User: The target is a DinB superfamily protein from Marininema.

Target sequence: MSQSFLIQHLLFTRDITIATLASTSEEIADVIPKTSTNNIRWHLGHILVTQDQLLFGKLQENSGIPEHYIALFGRDTSPSNWKETGGVPSLKELHTLLDSQKDRITNAFNDQLEKPLPKPFTVKSYTIETFGHMVAFATWHEGYHHGFINGLKRAVNEKNLWPAKA

Starting minibinder: DFDLDDFDFDDDDFGDDDFSPVFFGNPTPQERRQFLFHQKVFFNGVIAPQNPGLSRAQLRALYRKFMREVFDLFR

A model of the two together, with the target as the first chain:
């Protein structure tokens, strides 16, 4: 896999995220169907936070997101925690930060992908050892959440959950 | 260097029951292709290069194992 392909795949995947965000209303973003514990806003925020943590936090770079987003969208969080935490961003705010991550990632990782990680780790049958492996892993994680977002959009568009259809 | 098509396995081994937890129902063909594309890119970019001595049949078996792990994340 060429290094330029790994960055291109990340940027392509983020463009899908941004397109999905742009086609989502503020109202729909907060719907939690019976089949899920999370909503679309959570998945979009989780993508943003996880990319920052994997590509910048674990590489000892400064964070590019508001610190309180970790409590809203981080590992083991859900929309049920938002009343207690407060400060949930609009889709416009998430769009701005998701879009700005593209340039930040490109600038930080271009020509850097063969560098070894300070602390490699193993996941069952494979090892994340290089900056390029981390880019691939972060991109995979973003695509994984596209599955949930697409499923949530389908669930919300069912007649019982989508008033405009009825 | 590494072309995405260098390692293109048949995805017919995965059916609606595998994808249903991912999408809260049956995915469209585009959603299915897009999901599988991410898995193939990760496999070819990270997993396959760490196993350079494997035959094509052995790499297919490893890909199926990886895909089972991925689908299990949605349960």
């Amino acid at each position: 896999m060429s290094q330029s392909f790994l960055i291109q795949h990340l940027l392509f995947t983020r463009d899908i995220t941004i397109a999905t965000l742009a086609s989502t209303s503020e109202e729909i973003a907060d719907v939690i169907p019976k089949t899920s514990t999370n909503n679309i806003r959570w998945h979009l925020g989780h993508i943003l936070v996880t990319q920052d943590q994997l590509l910048f936090g674990k590489l000892q770079e400064n964070s590019g997101i508001p610190e309180h987003y970790i409590a809203l969208f981080g590992r083991d969080t859900s929309p049920s925690n938002w009343k207690e935490t407060g400060g949930v961003p609009s889709l416009k705010e998430l769009h701005t930060l998701l879009d700005s991550q593209k340039d930040r990632i490109t600038n930080a990782f271009n020509d850097q992908l063969e560098k070894p990680l300070p602390k490699p780790f193993t996941v069952k049958s494979y090892t994340i050892e290089t900056f390029g492996h981390m880019v691939a892993f972060a991109t995979w994680h973003e695509g994984y959440h596209h599955g949930f977002i697409n499923g949530l959009k389908r669930a919300v568009n069912e007649k019982n959950l989508w008033p405009a259809k009825a | 260097d590494f072309d995405l098509d260098d390692f293109d396995f048949d995805d017919d081994d995965f059916g609606d029951d595998d994808f249903s937890p991912v999408f809260f129902g049956n995915p469209t063909p585009q959603e299915r292709r897009q999901f599988l594309f991410h898995q193939k890119v990760f496999f070819n970019g990270v997993i396959a290069p760490q196993n350079p001595g494997l035959s094509r049949a052995q790499l297919r078996a490893l890909y199926r194992k990886f895909m089972r792990e991925v689908f299990d994340l949605f349960r």

Expert: Each effect described here rests on how a structure prediction model rates the interface, so structures and outcomes alike are computed, not measured.

User: The first mutant changes binder glutamine 50 to asparagine and leucine 73 to alanine. Gln50 hydrogen-bonds to the backbone of target Thr127, and Leu73 rests on target Trp140 and Tyr144. Is the pair harmful or helpful?

Expert: Very harmful, according to the prediction, so the starting design remains the parent. The model cannot place this mutant reliably. Both shorter side chains may fail to reach their partners, but their effects cannot be separated.

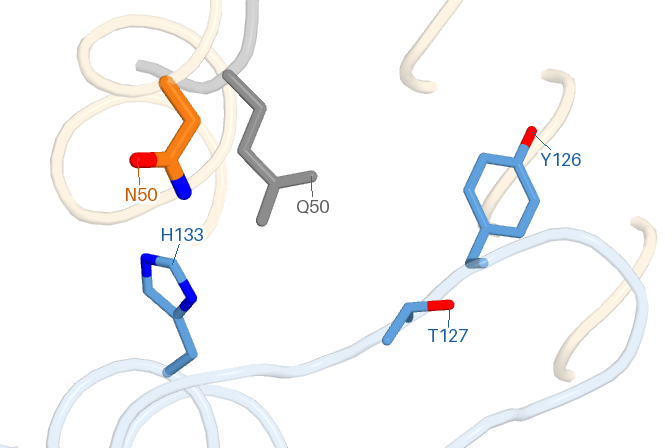
Glutamine 50 to asparagine, with the old side chain in gray, the new one in orange, and target Tyr126, Thr127 and His133 in blue. Each close-up shows one of several predicted models, with close polar atoms joined by dashes; the text goes by what most predictions agree on, which may be fewer bonds.

User: Take phenylalanine 24 to glycine with glycine 45 to leucine. Phe24, in a loop, contacts target Thr35, Ser36, Phe148, Gly151 and Leu152, while Gly45, in helix 2, grazes target Met1 and His133. For binding, is this an upgrade or a downgrade?

Expert: Neither; it is a predicted sideways move, and the parent stays. Gly24 only brushes target Arg154, but Leu45 meets target Phe5 and Leu6, and the backbone of binder Asn26 hydrogen-bonds to Arg154. These gains may offset the missing ring.

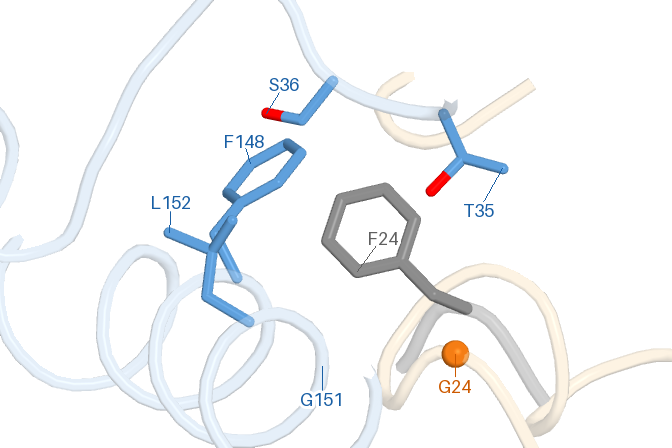
Phenylalanine 24 to glycine, with target Thr35, Ser36, Phe148, Gly151 and Leu152.

User: Binder Val41, in helix 2, sits against target Phe5 and His9. Is valine 41 to glycine a neutral change for binding?

Expert: No, it is predicted to be highly detrimental, and no dependable complex emerges. Glycine probably both empties a hydrophobic contact and loosens the helix by making its backbone more flexible.

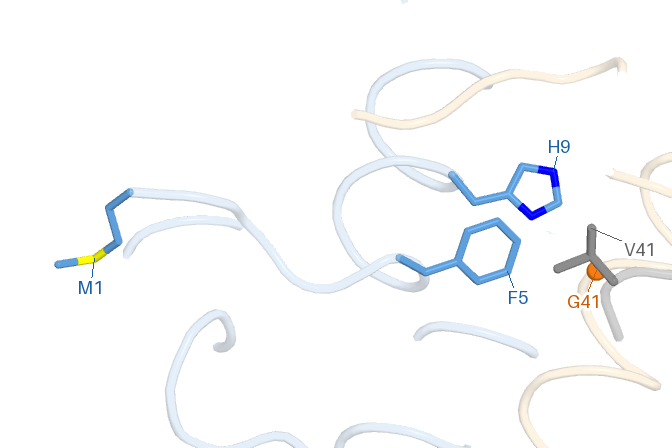
Valine 41 to glycine, beside target Met1, Phe5 and His9.

User: Consider phenylalanine 23 to tyrosine with phenylalanine 42 to tryptophan. Phe23, in helix 1, lies on target Gly147 and Asn150, its backbone bonding to Arg154. Phe42, in helix 2, nestles among target Tyr126, Ile128, Ala136, Phe137 and Trp140. Is this a gain-of-affinity pair?

Expert: No, it sharply reduces predicted affinity and leaves the binder's position uncertain. The larger rings may crowd closely fitting sites, though either mutation could be responsible.

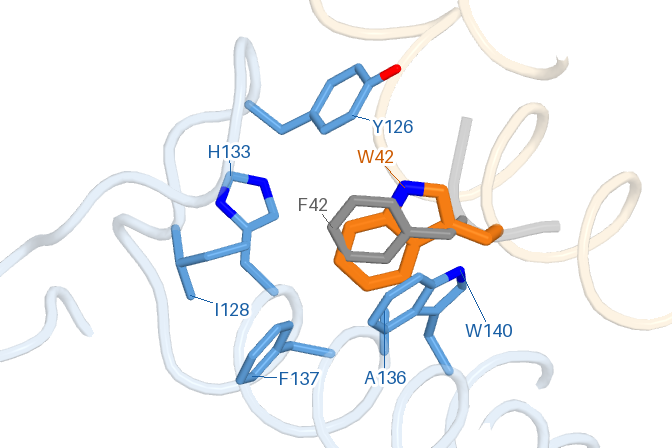
Phenylalanine 42 to tryptophan, among target Tyr126, Ile128, Ala136, Phe137 and Trp140.

User: Is glutamine 50 to glutamate, at the helix 2 position that bonds to target Thr127, expected to increase affinity?

Expert: No; a decrease is expected, with no trustworthy view of the new contacts. Glutamate has nearly the same shape but lacks the amide hydrogens, so it may lose the bond to the target's backbone.

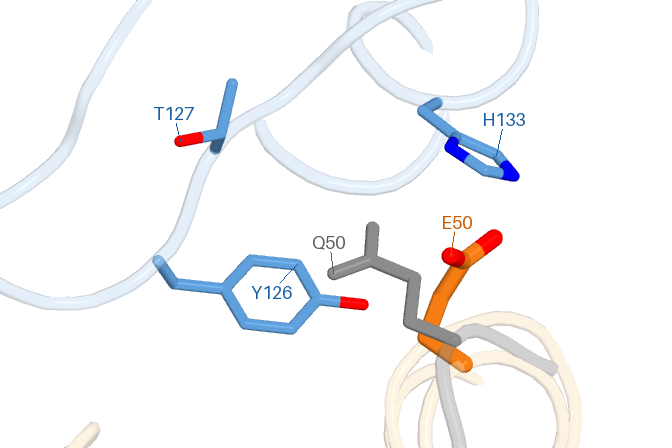
Glutamine 50 to glutamate, near target Tyr126, Thr127 and His133.

User: Binder Phe2, in a loop, contacts target Met1, and binder Ile47, in helix 2, contacts target Tyr126. Is phenylalanine 2 to glutamate with isoleucine 47 to methionine harmful or helpful?

Expert: Neither, the model suggests, so the parent is unchanged. Glu2 hardly reaches target Met1, while Met47 lies against target Ser125 and Tyr126. Flexible, nonpolar methionine plausibly does isoleucine's job, and the Phe2 contact may matter little.

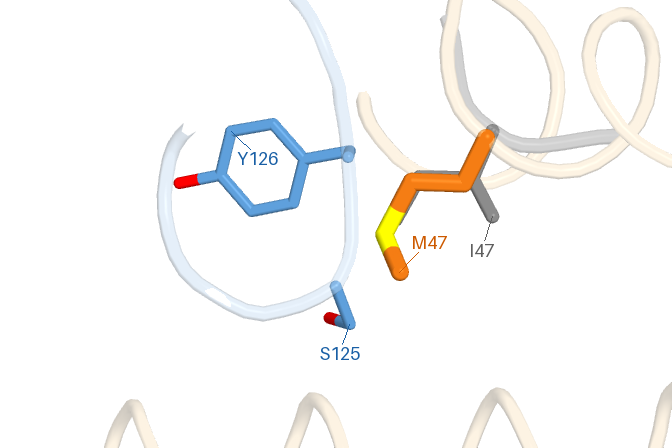
Isoleucine 47 to methionine, with target Ser125 and Tyr126.

User: Now phenylalanine 2 to methionine comes with phenylalanine 37 to glutamate. Phe2 rests on target Met1, and Phe37, in helix 2, skims target His9 and Phe12. An upgrade or a downgrade?

Expert: A large predicted downgrade, without a settled binding arrangement. The modest old contacts do not explain it, although a new charge at position 37 might disturb the binder itself.

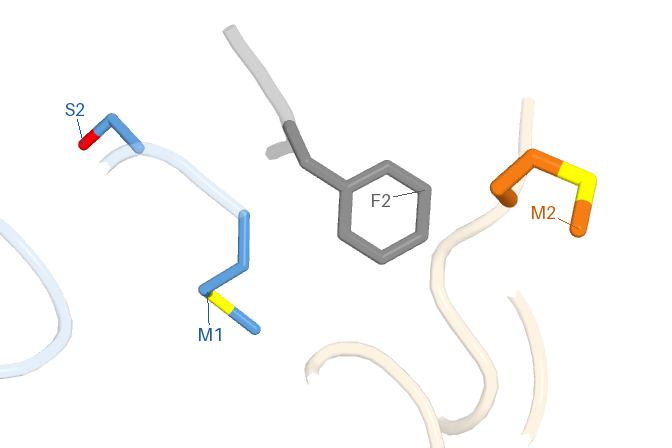
Phenylalanine 2 to methionine, with the mutant overlaid on the parent's pose near target Met1 and Ser2.

User: What about phenylalanine 24 to tyrosine with glutamate 31 to glutamine? Phe24 occupies the patch around target Phe148, while Glu31, in helix 2, touches target Asn150 and forms a salt bridge with Arg154. Is that neutral for binding?

Expert: No, it is computed to be very detrimental, and the model finds no convincing fit. Uncharged glutamine cannot keep the salt bridge, and tyrosine's hydroxyl may be hard to bury; either could explain the loss.

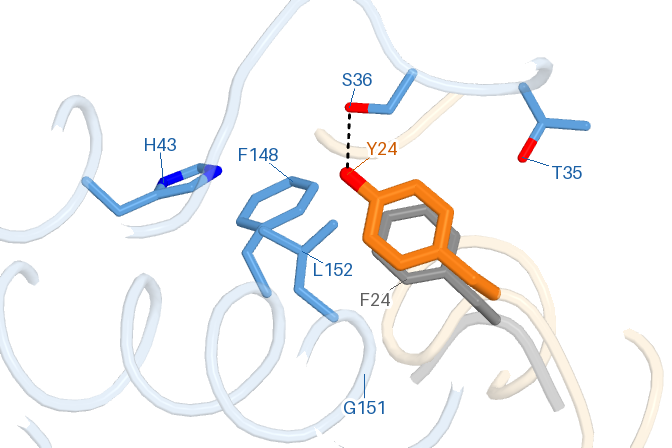
Phenylalanine 24 to tyrosine, with target Thr35, Ser36, His43, Phe148 and Leu152.

User: Is glutamine 50 to arginine, again replacing the partner of target Thr127, expected to increase affinity?

Expert: No, predicted affinity falls steeply, and the contacts are unresolved. Arginine can donate hydrogen bonds, so that ability alone seems insufficient. Glutamine's length and neutral amide probably both matter.

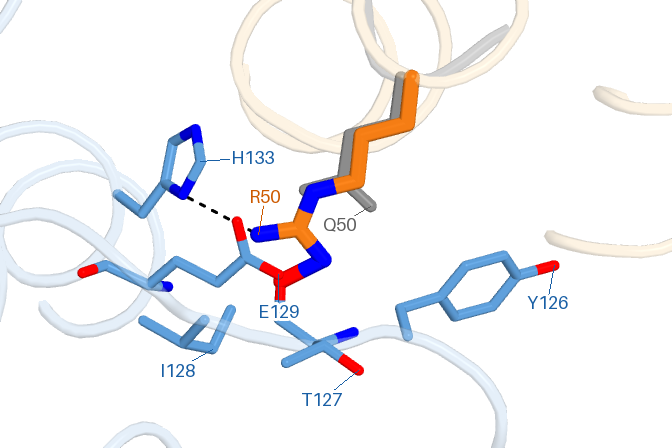
Glutamine 50 to arginine, near target Tyr126, Thr127, Ile128, Glu129 and His133.

User: Binder Ile47 leans on target Tyr126, and binder Glu69, in helix 3, on target Lys124. Should isoleucine 47 to tyrosine with glutamate 69 to phenylalanine raise affinity?

Expert: No; a large decrease is expected, with no reliable placement. The aromatic rings may be too bulky here, and a negative charge beside the lysine disappears, but neither mutation is isolated.

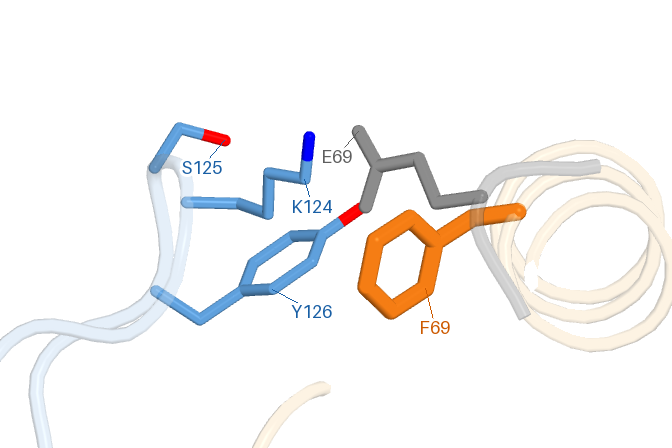
Glutamate 69 to phenylalanine, beside target Lys124, Ser125 and Tyr126.

User: Binder Phe24 covers the patch around target Phe148 and Gly151, whereas binder Phe37 only brushes target His9 and Phe12. Is phenylalanine 24 to aspartate with phenylalanine 37 to leucine harmful or helpful?

Expert: Harmful, by the model's account. Asp24 scarcely meets target Gly151, and Leu37 grazes target His9. Binder Val22 also loses target Gly147, and binder Phe42 loses target Tyr126. A charge on this largely nonpolar patch may shift the binder, though Leu37 could contribute.

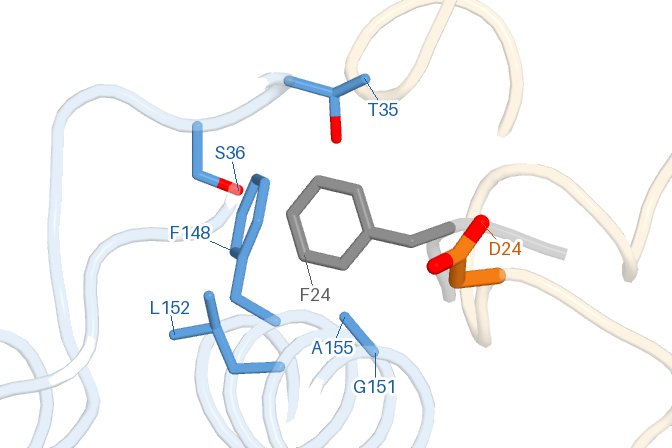
Phenylalanine 24 to aspartate, with target Phe148, Gly151, Leu152 and Ala155.

User: Take glutamine 34 to serine with phenylalanine 66 to arginine. Gln34, in helix 2, touches target Ile16, and Phe66, in helix 3, touches target Tyr126. Is this mutant an upgrade or a downgrade?

Expert: A severe downgrade in the prediction, which gives no clear bound arrangement. Serine may be too short to reach its partner, while arginine puts a charge where an aromatic ring could be supporting both fold and interface.

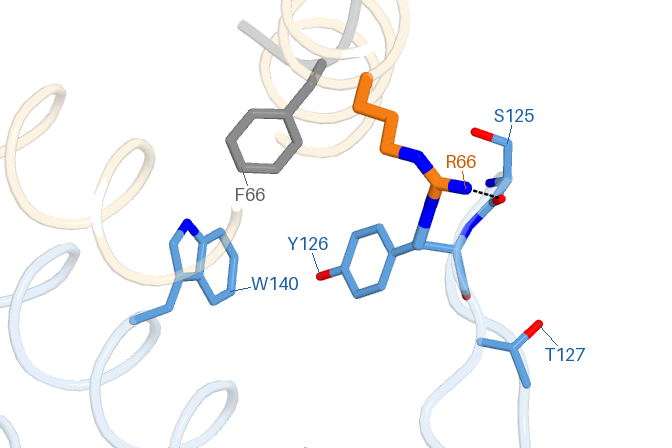
Phenylalanine 66 to arginine, near target Ser125, Tyr126, Thr127 and Trp140.

User: Binder Phe42 fills the pocket that includes target Ile128, Ala136 and Phe137. Is phenylalanine 42 to tyrosine, on its own, neutral for binding?

Expert: No, it is predicted to be strongly detrimental, and the binder has no assured position. Only a hydroxyl is added, which suggests that this hydrophobic pocket lacks room or a hydrogen-bond partner for it.

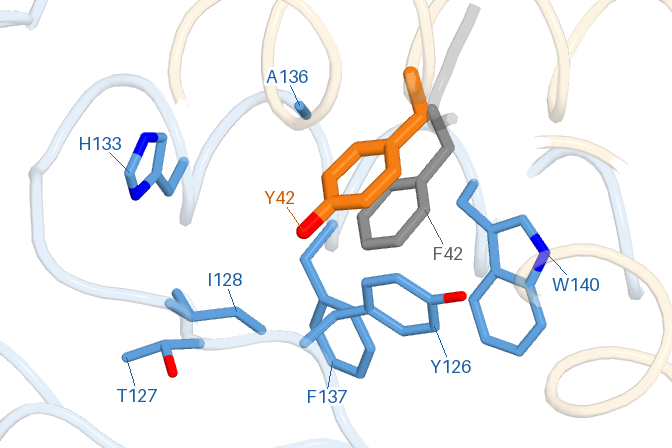
Phenylalanine 42 to tyrosine, among target Tyr126, Ile128, Ala136, Phe137 and Trp140.

User: Binder Pro27, in the loop before helix 2, makes only glancing contact with target Arg154. Is proline 27 to serine a gain-of-affinity mutation?

Expert: No, it greatly reduces modelled affinity, leaving the complex ill defined. Direct contacts do not account for this; proline's rigidity may hold the loop in a useful shape.

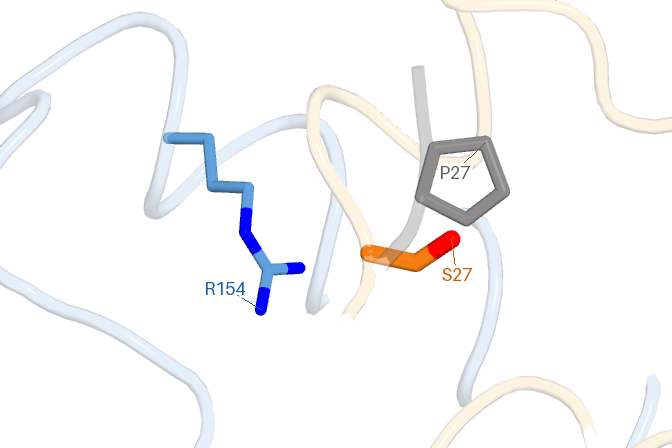
Proline 27 to serine, beside target Arg154.

User: Binder Gln34 rests against target Ile16. Is glutamine 34 to histidine expected to increase affinity?

Expert: Yes, an increase is expected, and this mutant becomes the parent. His34 hydrogen-bonds to target His146 and lies against both it and Trp162. Binder Glu31 gains a hydrogen bond to target Asn150, and binder His38 bonds to target Thr13 and meets Thr139, although binder Phe24 loses target Thr35. A ring with polar nitrogens likely suits this aromatic site and helps seat helix 2.

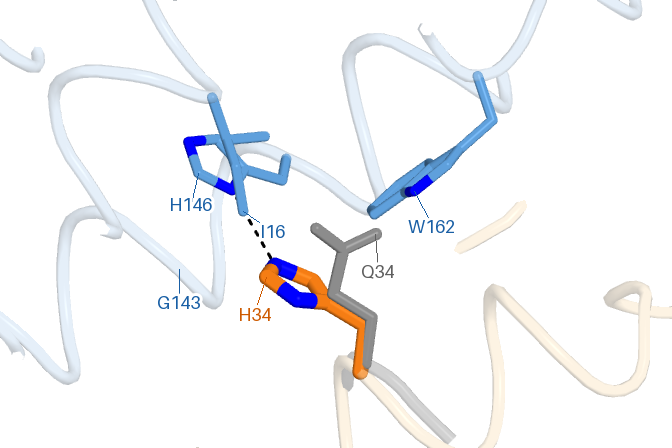
Glutamine 34 to histidine, with target Ile16, Gly143, His146 and Trp162.

User: In this parent, Phe24 contacts target Ser36, Phe148, Gly151 and Leu152, and binder Phe74, in helix 3, contacts target Tyr144 and Phe148. Is phenylalanine 24 to asparagine with phenylalanine 74 to alanine harmful or helpful?

Expert: Helpful, the prediction indicates, and both mutations join the parent. Asn24 sits on target Gly151, while Ala74 still touches target Phe148 and hydrogen-bonds through its backbone to Tyr144. Binder Phe66 loses target Tyr126. Smaller side chains may let helix 3 settle more closely, but neither mutation can take the credit alone.

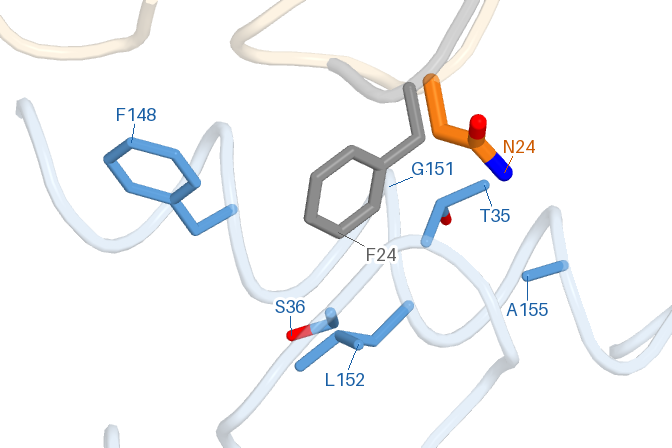
Phenylalanine 24 to asparagine, with target Ser36, Phe148, Gly151 and Leu152.

User: Consider valine 70 to arginine with alanine 74 to serine, both in helix 3. Val70 lies on target Trp140 and Tyr144, binder Ala74 on target Phe148, and both backbones bond to Tyr144. An upgrade or a downgrade?

Expert: A major predicted downgrade, so neither is kept. Arg70 merely skims target Lys124, Ser74 retains target Phe148, and both backbone bonds vanish. Despite some new contacts elsewhere, binder His38 loses target Thr13 and Thr139, and binder Phe42 loses target Tyr126. Long, charged arginine probably fits the aromatic surface poorly, though serine may share the blame.

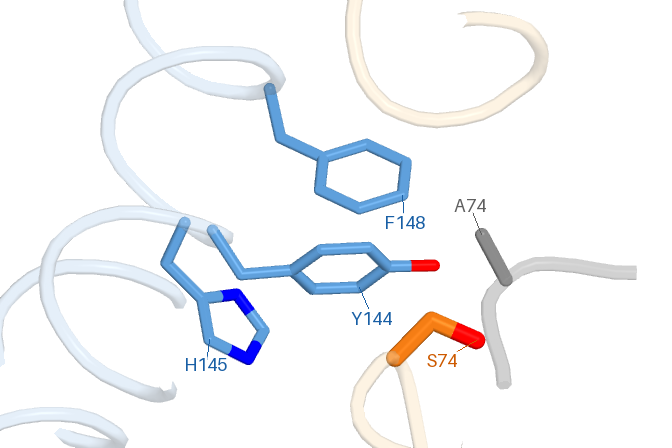
Alanine 74 to serine, with the parent overlaid on the mutant's pose near target Tyr144, His145 and Phe148.

User: Binder Asn26, in the loop, grazes target Arg154, and binder Asn44, in helix 2, has no consistent target contact. Is asparagine 26 to proline with asparagine 44 to leucine neutral for binding?

Expert: No, it is predicted to be beneficial, and both are carried forward. Pro26 just brushes target Arg154, as Leu44 does target Met1, while binder Phe66 regains target Tyr126. The mutated residues' contacts explain little. Proline may stiffen the loop, and leucine may steady the helix.

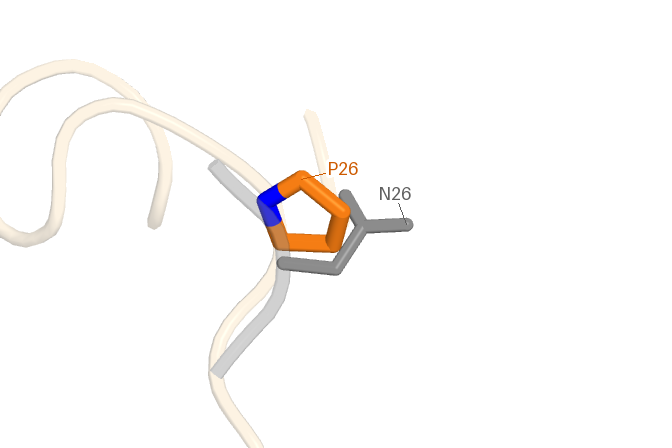
Asparagine 26 to proline, with no target residue near enough to be drawn.

User: Which design is best overall?

Expert: The one combining glutamine 34 to histidine, phenylalanine 24 to asparagine, phenylalanine 74 to alanine, asparagine 26 to proline and asparagine 44 to leucine. Its predicted binding is far better than the starting design's, and its interface is modelled with confidence.

Final sequence: DFDLDDFDFDDDDFGDDDFSPVFNGPPTPQERRHFLFHQKVFFLGVIAPQNPGLSRAQLRALYRKFMREVFDLAR

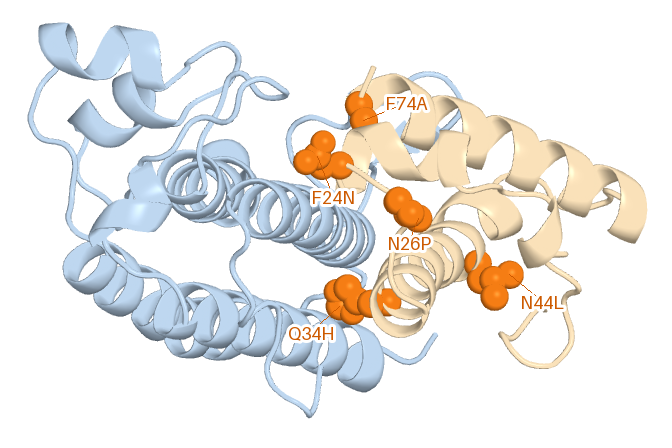
The whole final complex, with the target in pale blue, the binder in pale orange, and side chains that differ from the start as orange spheres.

User: What does this target want from a binder?

Expert: The predictions favor an interface built on helix 2: phenylalanine at 42 for the target's hydrophobic pocket, valine at 41 against target Phe5 and His9, and glutamine at 50 for the backbone of target Thr127. Histidines at binder positions 34 and 38 combine packing with hydrogen bonds, and glutamate at 31 pairs with target Arg154.

In helix 3, they favor nonpolar Val70 and Leu73 against target Trp140 and Tyr144. Binder Asn24 with Ala74 fares better than the original rings, and Pro26 with Leu44 helps despite little direct contact.

They argue against glycine at binder position 41, tyrosine at 42, either charge at 50 and serine in place of Pro27. With less certainty, because the mutations come in pairs, they also disfavor charged side chains at 24, 37, 66 and 70.